# Substitutions in a nanobody against a TIGR02301 family protein

The target was a TIGR02301 family protein from Paradevosia shaoguanensis, and the binder was a 119-residue nanobody.

Target sequence: MSYPARAVDPLYQPQMERLAEIMGSLYFLEPLCKAGGVDWRAQMEGLISADEPDEDRRQRLAGAFNSGYTSFSRLYQTCTPSASEALTRLLVEAEKTARDVHSRYAE

Starting nanobody: QVQLVESGGGLVQAGGSLRLSCGASGTISSINEMGWYRQASGKQRELVASINNNGITNYADSVKGRFTISRDNAKNTVYLQMNSLKPEDTAVYYCKAFDLRRGSWEDYWGQGTQVTVSS

Here is the predicted structure of the unmutated complex.
């Protein structure tokens, strides 16, 4: 199996990578803080399925998710007030970033 | 590159207990989360319990208070202590490891172990 040549990134690729990173961070933080409710890994899988990225872009998105997860796993061992605040802020940022991706895709 | 081996399944009376074990071998340095899933006949595979490298656990509502997941990092082994078992817990139990590698996203699954709870 050969890998295709790298195509030009869509304009929304940086926003997609940030969104993936946020989802990874939330995937760590929600169990830590017993927040629950959203399966952020399933959300990320849904995003990838809808976008249908080439292999290079998919790997960068997966890498961003993993980076978001591991960064927070190194910072927090318990749900401190700082971790709880980060969770709330990242939920807001996830919504905003998803809108930015949608706006750039519609163009 | 990661092999998972489950043990400890079997037949038990309702109200009894079992302890499942899952040993991981291979290139395990990239694994960030391990857990147990189960699949009853004719149903979808569902999460039972998970534990990450920080010791943070997650449980399905149906098993909270009855099951306990734990990990022995020295042995690269995860355990599921199942108490107060009910017939509805009857299923094949699968060990899963979630591999977080930069640029990839892979899960590893064991072959499963049968748990049967008789009334």
């Amino acid at each position: 199996m050969s890998y295709p040549a790298r195509a030009v990134d869509p304009l929304y690729q940086p926003q997609m990578e940030r969104l993936a990173e946020i989802m990874g961070s939330l995937y760590f933080l929600e169990p830590l803080c017993k927040a629950g409710g959203v399966d952020w890994r399933a959300q990320m899988e849904g995003l990838i399925s809808a976008d249908e990225p080439d292999e290079d872009r998919r790997q960068r998105l997966a890498g961003a998710f993993n980076s978001g997860y591991t960064s927070f796993s190194r910072l927090y061992q318990t749900c401190t007030p700082s971790a709880s605040e980060a969770l709330t802020r990242l939920l807001v940022e996830a919504e905003k970033t998803a809108r930015d991706v949608h706006s750039r895709y519609a163009e | 590159q990661v092999q998972l081996v489950e043990s400890g399944g079997g037949l038990v009376q309702a109200g009894g207990s079992l302890r499942l074990s899952c040993g991981a071998s291979g290139t395990i340095s990239s694994i960030n989360e391990m857990g147990w899933y189960r699949q009853a006949s004719g149903k979808q595979r569902e999460l039972v319990a998970s534990i990450n490298n920080n010791g943070i656990t997650n449980y399905a509502d149906s098993v909270k208070g009855r099951f306990t997941i734990s990990r022995d990092n020295a042995k690269n082994t995860v355990y599921l202590q199942m108490n107060s078992l009910k017939p509805e817990d009857t299923a094949v139990y699968y060990c899963k490891a979630f591999d977080l590698r930069r640029g990839s996203w892979e899960d590893y699954w064991g072959q499963g172990t049968q748990v049967t709870v008789s009334s």

The target's site lay on helices and included aromatic Tyr27, Phe28, Phe65 and Tyr69, charged Arg41 and polar Asn66. Residues are numbered sequentially along each chain, not by an antibody scheme. All structures and binding outcomes were computed, not measured. Each round was compared with the reference, the best design so far, and only improvements were carried forward.

## Round 1: p.Glu33Phe, p.Asn52Arg, p.Ser104Leu

Binder Glu33 (CDR1), Asn52 (CDR2) and the backbone of Ser104 (CDR3) hydrogen-bonded to target Tyr27, Tyr69 and Asn66, respectively. The predicted verdict was a greatly impaired binder. No reliable pose emerged, perhaps because larger side chains disrupted these polar contacts.

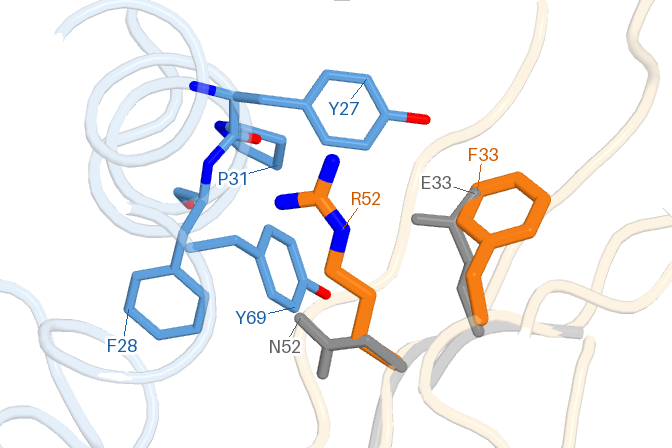
p.Asn52Arg and p.Glu33Phe overlaid on the earlier pose (old side chains gray, new orange), with target Tyr27 and Tyr69 (blue). Throughout, dashed lines are the polar contacts of just the one model drawn; only those that persist from model to model count as bonds in the text.

## Round 2: p.Glu33Leu, p.Asn52His, p.Gly103Ser

Binder Glu33 and Asn52 bonded to the target tyrosines, while Gly103 in CDR3 grazed target Gln59 and Gly63. Given these substitutions, the model expected much diminished binding. The nanobody's placement was uncertain, though leucine's inability to replace glutamate's hydrogen bond may have contributed.

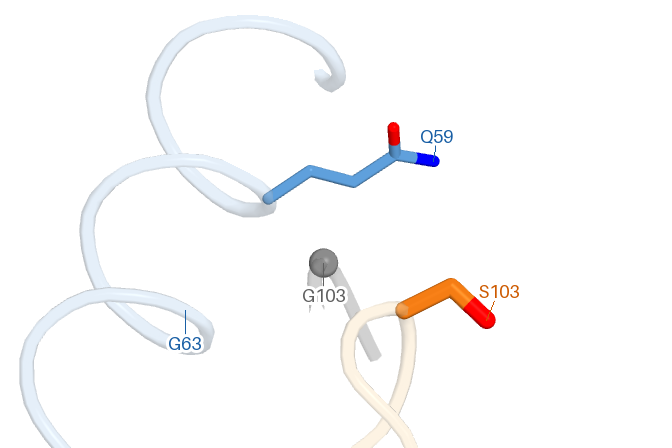
p.Gly103Ser beside target Gln59 and Gly63.

## Round 3: p.Glu33Val, p.Ile56Trp, p.Ser104Asn, p.Trp105Asn

Two packing residues changed alongside the binder's hydrogen-bonding Glu33 and Ser104. Ile56 in CDR2 rested on target Phe28, Pro31 and Leu32, and Trp105 in CDR3 covered a patch including target Met44, Ile48 and Phe65. This was a large predicted downgrade. No dependable pose was found, but asparagine seemed unlikely to replace tryptophan's broad nonpolar face.

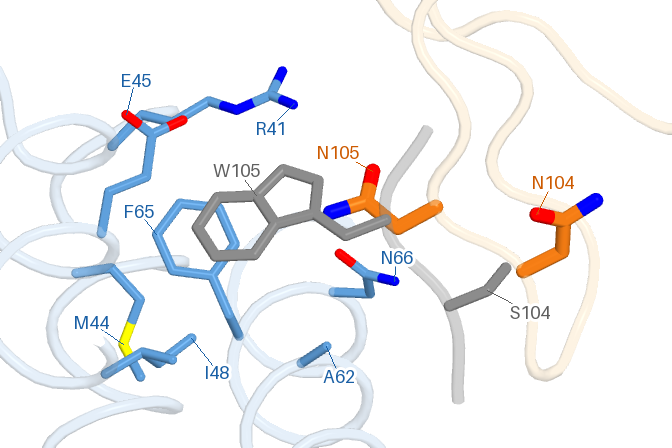
p.Trp105Asn and p.Ser104Asn overlaid on the earlier pose, with target Met44, Ile48, Phe65 and Asn66.

## Round 4: p.Asn52Arg, p.Ile56Thr, p.Arg101Tyr

Binder Asn52 bonded to target Tyr69, Ile56 covered the target's Phe28 patch, and the Arg101 backbone in CDR3 bonded to target Asn66. With these substitutions, the nanobody was predicted to bind far worse. Without a trustworthy pose, the cause remained unresolved.

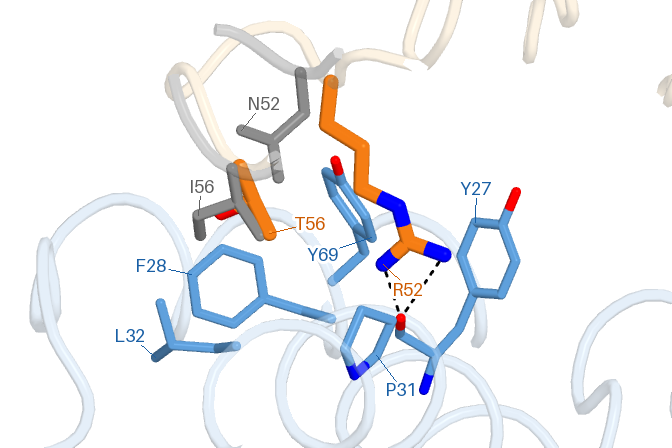
p.Asn52Arg and p.Ile56Thr beside target Phe28, Pro31 and Tyr69.

## Round 5: p.Phe98Asp, p.Gly103Asn

In CDR3, Phe98 lay against target Arg41 and Gly103 skimmed target Gln59. The computed verdict was a roughly equivalent binder, so the reference stood.

Binder Asp98 formed a salt bridge with target Arg41 and a hydrogen bond to target Tyr27, while Asn103 packed against target Gln59. These gains may have been offset by lost aromatic packing and by binder Asp107 approaching the like-charged target Glu45.

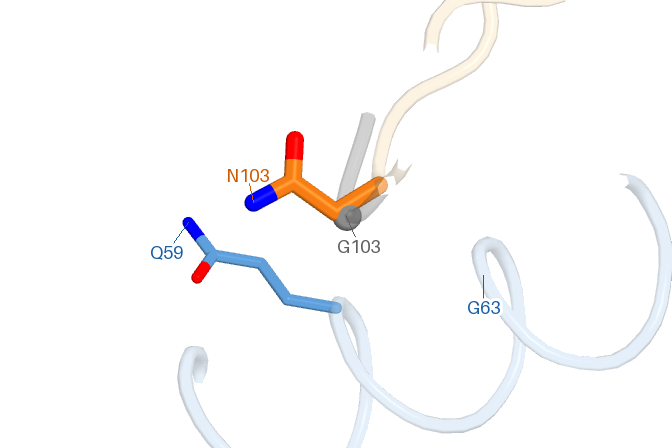
p.Gly103Asn beside target Gln59 and Gly63.

## Round 6: p.Asn52Ile, p.Ile56Arg, p.Gly103Tyr

Binder Asn52 bonded to target Tyr69, Ile56 met the target's Phe28 patch, and Gly103 made only glancing contact. The model expected sharply diminished binding. It could not place the variant reliably; a lost hydrogen bond and a charge on a nonpolar patch were plausible causes.

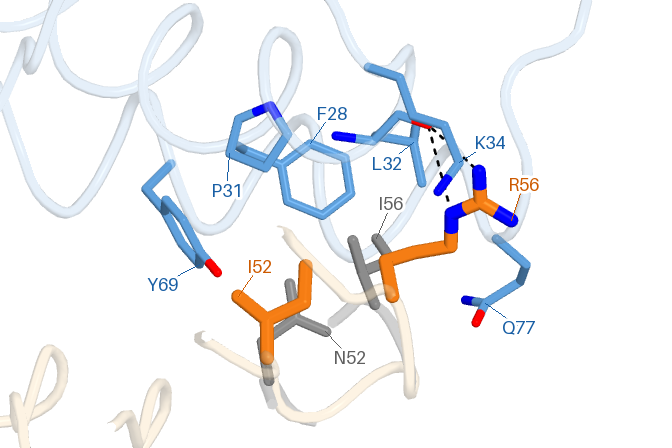
p.Ile56Arg and p.Asn52Ile beside target Phe28, Pro31, Leu32 and Tyr69.

## Round 7: p.Asp99Glu, p.Leu100Phe, p.Gly103Thr

Within CDR3, Asp99 had no consistent partner, Leu100 rested on target Asn66 and Tyr69, and Gly103 brushed target Gln59. The combination was a predicted upgrade and became the reference.

Binder Phe100 kept leucine's contacts and also reached target Phe65, while Thr103 packed against target Gln59. Binder Glu99 remained unengaged, Trp105 lost its packing on target Glu45, and Asp107 neared that same acid. The added packing probably outweighed these costs, although no substitution was tested alone.

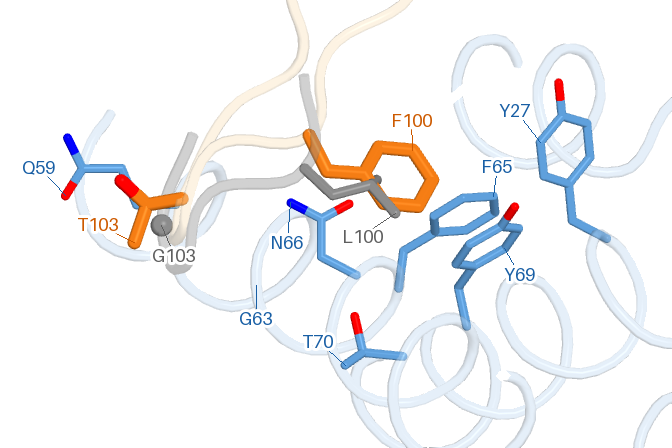
p.Leu100Phe and p.Gly103Thr beside target Gln59, Phe65, Asn66 and Tyr69.

## Round 8: p.Asn32Ile, p.Asn54Ser

Asn32 in CDR1 scarcely reached target Tyr69. Asn54 in CDR2 packed against target Phe28 and hydrogen-bonded to target Gln77 and the Ser73 backbone. With both replaced, the nanobody was predicted to bind better, and this variant became the reference.

Binder Ile32 now packed against target Tyr69, whereas Ser54 only grazed target Phe28 and binder Asn52 lost its hydrogen bond. Nonpolar contact with the tyrosine ring may have been worth more than the lost bonds, for which water competes.

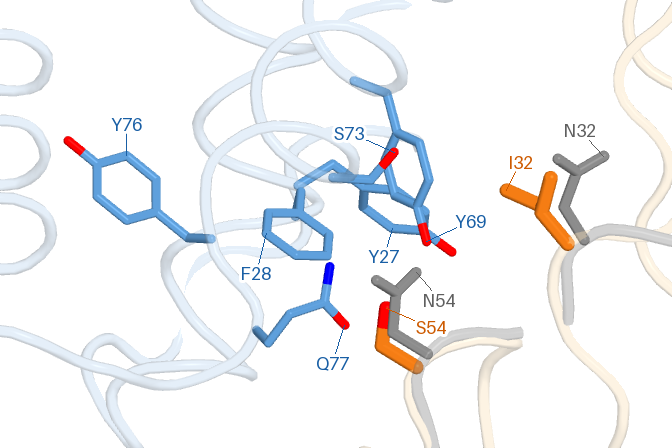
p.Asn54Ser and p.Asn32Ile beside target Phe28, Tyr69, Ser73 and Gln77.

## Round 9: p.Phe98Thr

Binder Phe98 lay against target Tyr27 and Arg41. The predicted verdict was an improved binder, and the substitution was kept.

Thr98 hardly touched target Arg41, and binder Glu33 lost its bond to target Tyr27, but binder Phe100 gained packing on that tyrosine. The smaller side chain may have let the neighboring ring settle more favorably.

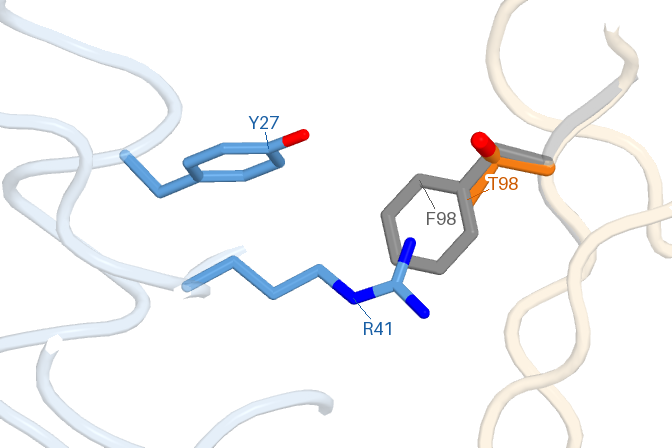
p.Phe98Thr beside target Tyr27 and Arg41.

## Round 10: p.Asn52Gln, p.Ile56Ser, p.Thr103Gly

Binder Asn52 now only brushed target Phe28 and Tyr69, Ile56 still covered its nonpolar patch, and Thr103 met target Gln59. The model expected greatly diminished binding.

Binder Gln52 packed against and hydrogen-bonded to target Tyr69, but Ser56 had no stable contact and Gly103 merely skimmed target Arg58 and Ala62. The new bond apparently could not repay the lost packing.

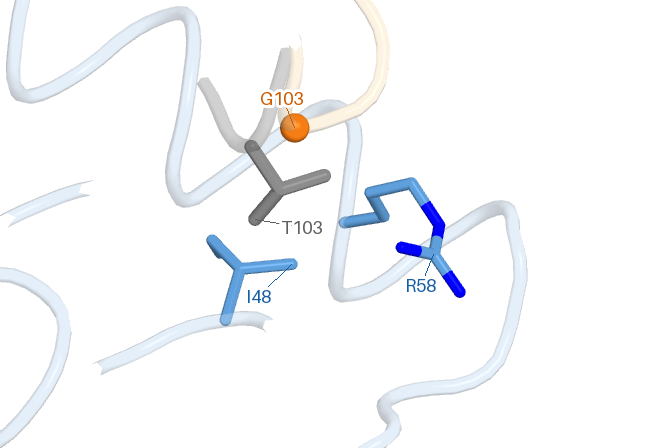
p.Thr103Gly with target Ile48 and Arg58, the old binder overlaid on the new pose.

## Round 11: p.Asn52Tyr, p.Asp107Tyr

Binder Asn52 lightly touched target Phe28 and Tyr69, and Asp107 in CDR3 formed a salt bridge with target Arg41. The pair was a severe predicted downgrade. The pose was unresolved, but neutral tyrosine could not preserve a salt bridge, a likely cost.

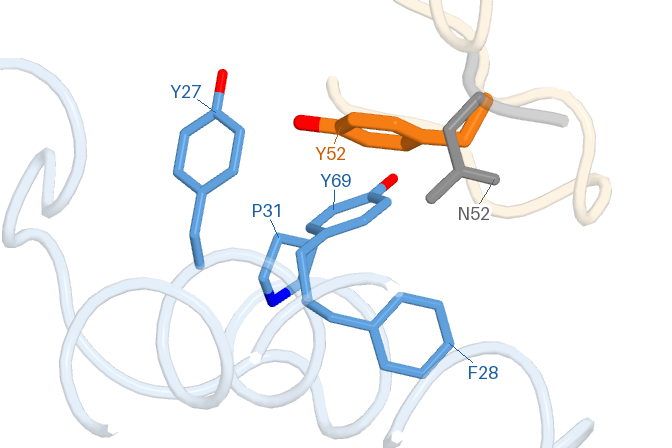
p.Asn52Tyr overlaid on the earlier pose, with target Phe28 and Tyr69.

## Round 12: p.Phe100Tyr, p.Arg102Phe, p.Thr103Ile

Binder Phe100 sat among target Tyr27, Phe65, Asn66 and Tyr69. Nearby, Arg102 grazed target Gly63 and Asn66, and Thr103 met target Gln59. So altered, the nanobody was predicted to bind far worse. No convincing pose emerged; an added hydroxyl may have fitted poorly among the target's rings.

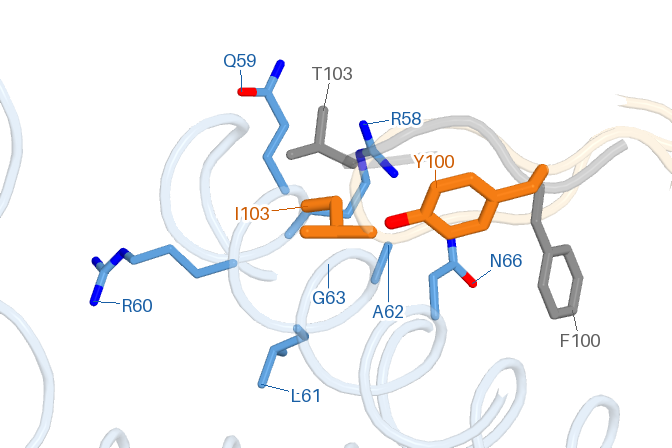
p.Phe100Tyr and p.Thr103Ile overlaid on the earlier pose, with target Gln59, Gly63 and Asn66.

## Round 13: p.Asn52Gln, p.Thr103Gly

Binder Asn52 brushed target Phe28 and Tyr69, and Thr103 rested on target Gln59. The computed verdict was a greatly impaired binder, with no reliable placement. Retaining binder Ile56 had not rescued the other two substitutions of round 10, suggesting that its loss was not the whole explanation there.

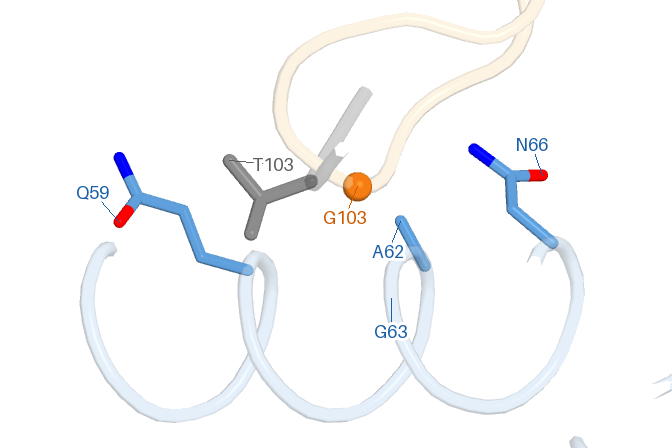
p.Thr103Gly overlaid on the earlier pose, with target Gln59, Ala62 and Gly63.

## Round 14: p.Glu33Gly, p.Phe100Ala, p.Asp107Ser

Binder Glu33 grazed target Tyr27, Phe100 met the target's aromatic cluster, and Asp107 paired with target Arg41. The model expected much weaker binding. It found no settled pose, plausibly because both ring packing and a charge pair had been removed.

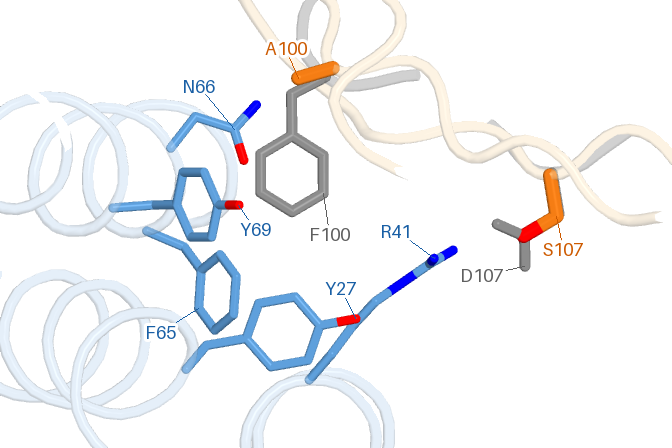
p.Phe100Ala and p.Asp107Ser overlaid on the earlier pose, with target Arg41, Phe65 and Tyr69.

## Round 15: p.Asn52Ser, p.Trp105Phe, p.Asp107Tyr

Binder Asn52 made slight contact, Trp105 spanned the target's Met44 patch, and Asp107 paired with target Arg41. This was a large predicted downgrade. The geometry was uncertain, so the smaller ring and the missing charge were only possible explanations.

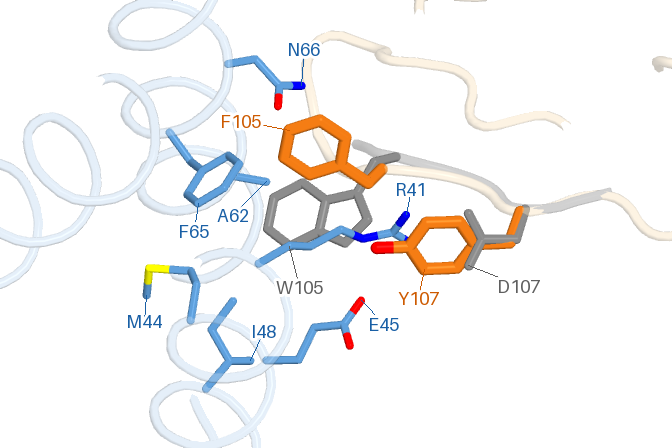
p.Trp105Phe and p.Asp107Tyr overlaid on the earlier pose, with target Arg41, Met44, Ile48 and Phe65.

## Round 16: p.Ile32Tyr, p.Asn52Val, p.Lys96Trp

Binder Ile32 packed against target Tyr69, Asn52 brushed it, and Lys96 in CDR3 lay near the like-charged target Arg41. With these substitutions, the nanobody was predicted to bind far worse. No pose was dependable; added bulk may have outweighed any relief of repulsion.

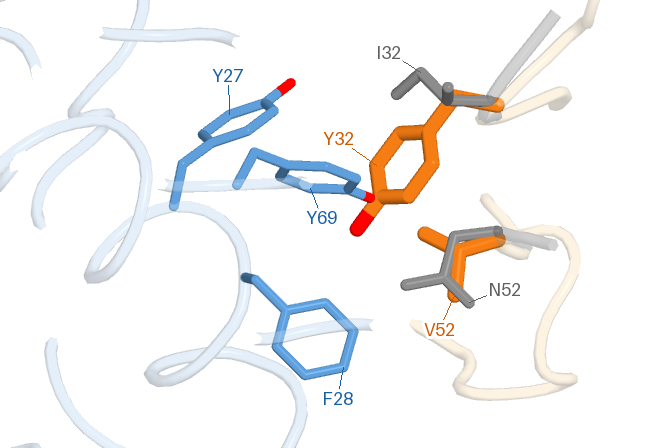
p.Ile32Tyr and p.Asn52Val overlaid on the earlier pose, with target Tyr27, Phe28 and Tyr69.

## Round 17: p.Asn52Gln, p.Ile56Ser, p.Thr98Phe, p.Thr103Gly

Binder Asn52 and Thr98 lightly touched target Tyr69 and Arg41, respectively, while Ile56 covered the target's Phe28 patch and Thr103 met target Gln59. The predicted verdict was an improved binder, which became the reference.

Binder Gln52 hydrogen-bonded to target Tyr69 and the Tyr27 backbone, and Ser56 rested on target Pro31. Binder Phe98 packed against target Arg41 and Tyr27; binder Glu33 regained its bond to that tyrosine as Phe100 left it.

Only Phe98 distinguished this variant from that of round 10. Threonine had been preferred in round 9, so the ring's value depended on the other residues. Here it may have organized the contacts around target Tyr27.

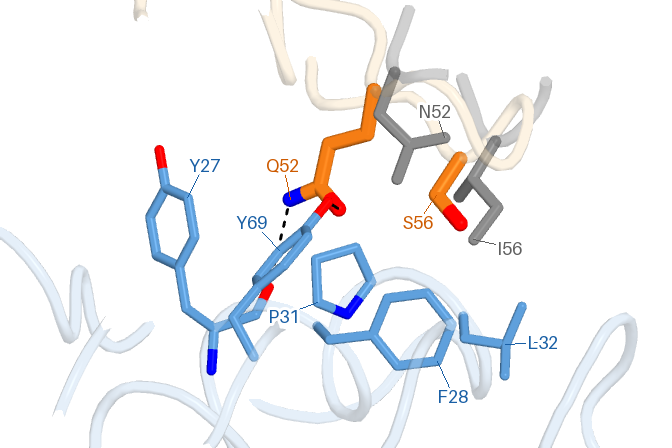
p.Ile56Ser and p.Asn52Gln beside target Tyr27, Pro31 and Tyr69.

## Round 18: p.Phe98Asp

Binder Phe98 spanned target Tyr27 and Arg41. Given aspartate there, the model expected greatly diminished binding.

Asp98 formed a salt bridge with target Arg41, which binder Trp105 now also contacted, but binder positions 98 and 33 both lost their packing on target Tyr27. Although tolerated alongside p.Gly103Asn in round 5, aspartate apparently could not replace the ring in this setting.

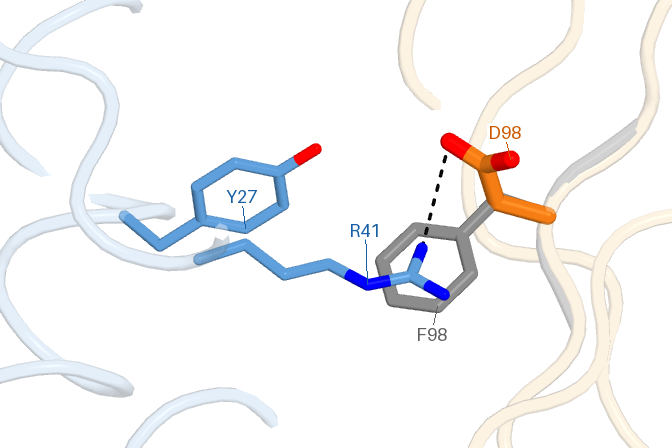
p.Phe98Asp beside target Tyr27 and Arg41.

## Round 19: p.Ile32Leu, p.Phe98Tyr, p.Gly103Ala, p.Trp105Thr

Binder Ile32 and Phe98 both met target Tyr27, Gly103 skimmed the surface, and Trp105 covered its patch while bonding to target Asn66. The set was a steep predicted downgrade. With no credible pose, loss of the tryptophan was a likely but unproven cause.

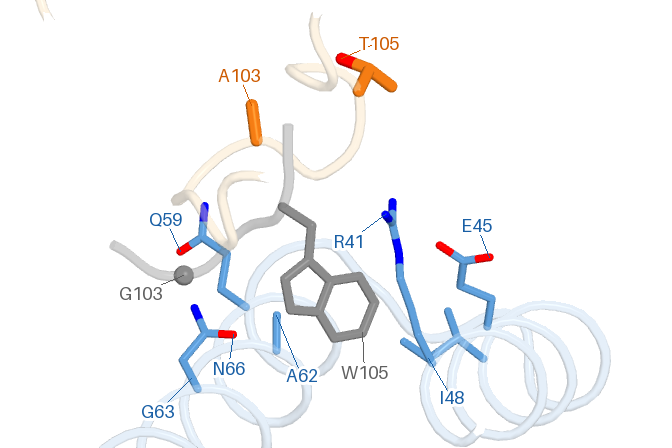
p.Trp105Thr and p.Gly103Ala overlaid on the earlier pose, with target Ile48, Ala62 and Asn66.

## What the target favored

The best design came from round 17 and was predicted to bind far better than the start, with a confidently modelled interface. It carried p.Asn32Ile, p.Asn52Gln, p.Asn54Ser, p.Ile56Ser, p.Asp99Glu and p.Leu100Phe.

Final nanobody: QVQLVESGGGLVQAGGSLRLSCGASGTISSIIEMGWYRQASGKQRELVASIQNSGSTNYADSVKGRFTISRDNAKNTVYLQMNSLKPEDTAVYYCKAFEFRRGSWEDYWGQGTQVTVSS

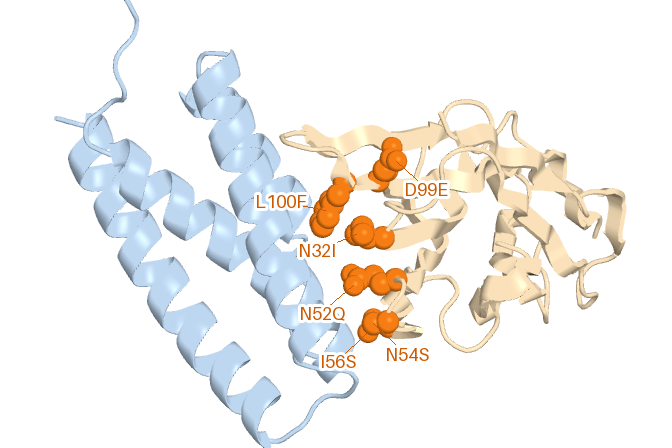
The final complex, with the target pale blue, the binder pale orange and side chains that differ from the start as orange spheres.

The predictions favored nonpolar packing by binder Ile32, Phe98 and Phe100 around target Tyr27, Phe65 and Tyr69, and a broad Trp105 ring over target Met44 and Ile48. Polar support came from binder Glu33 and Gln52 at the target tyrosines, the backbones of binder Arg101 and Ser104 at target Asn66, and acidic binder Asp107 at target Arg41. Small serines sufficed at binder positions 54 and 56.

The predictions argued against replacing binder Glu33, Trp105 or Asp107, or putting aromatic, aliphatic or basic residues at position 52, although these changes were only tested in combinations. They favored Gln52, Ser56 and Gly103 together only when position 98 held phenylalanine; in that setting, threonine or aspartate there was best avoided.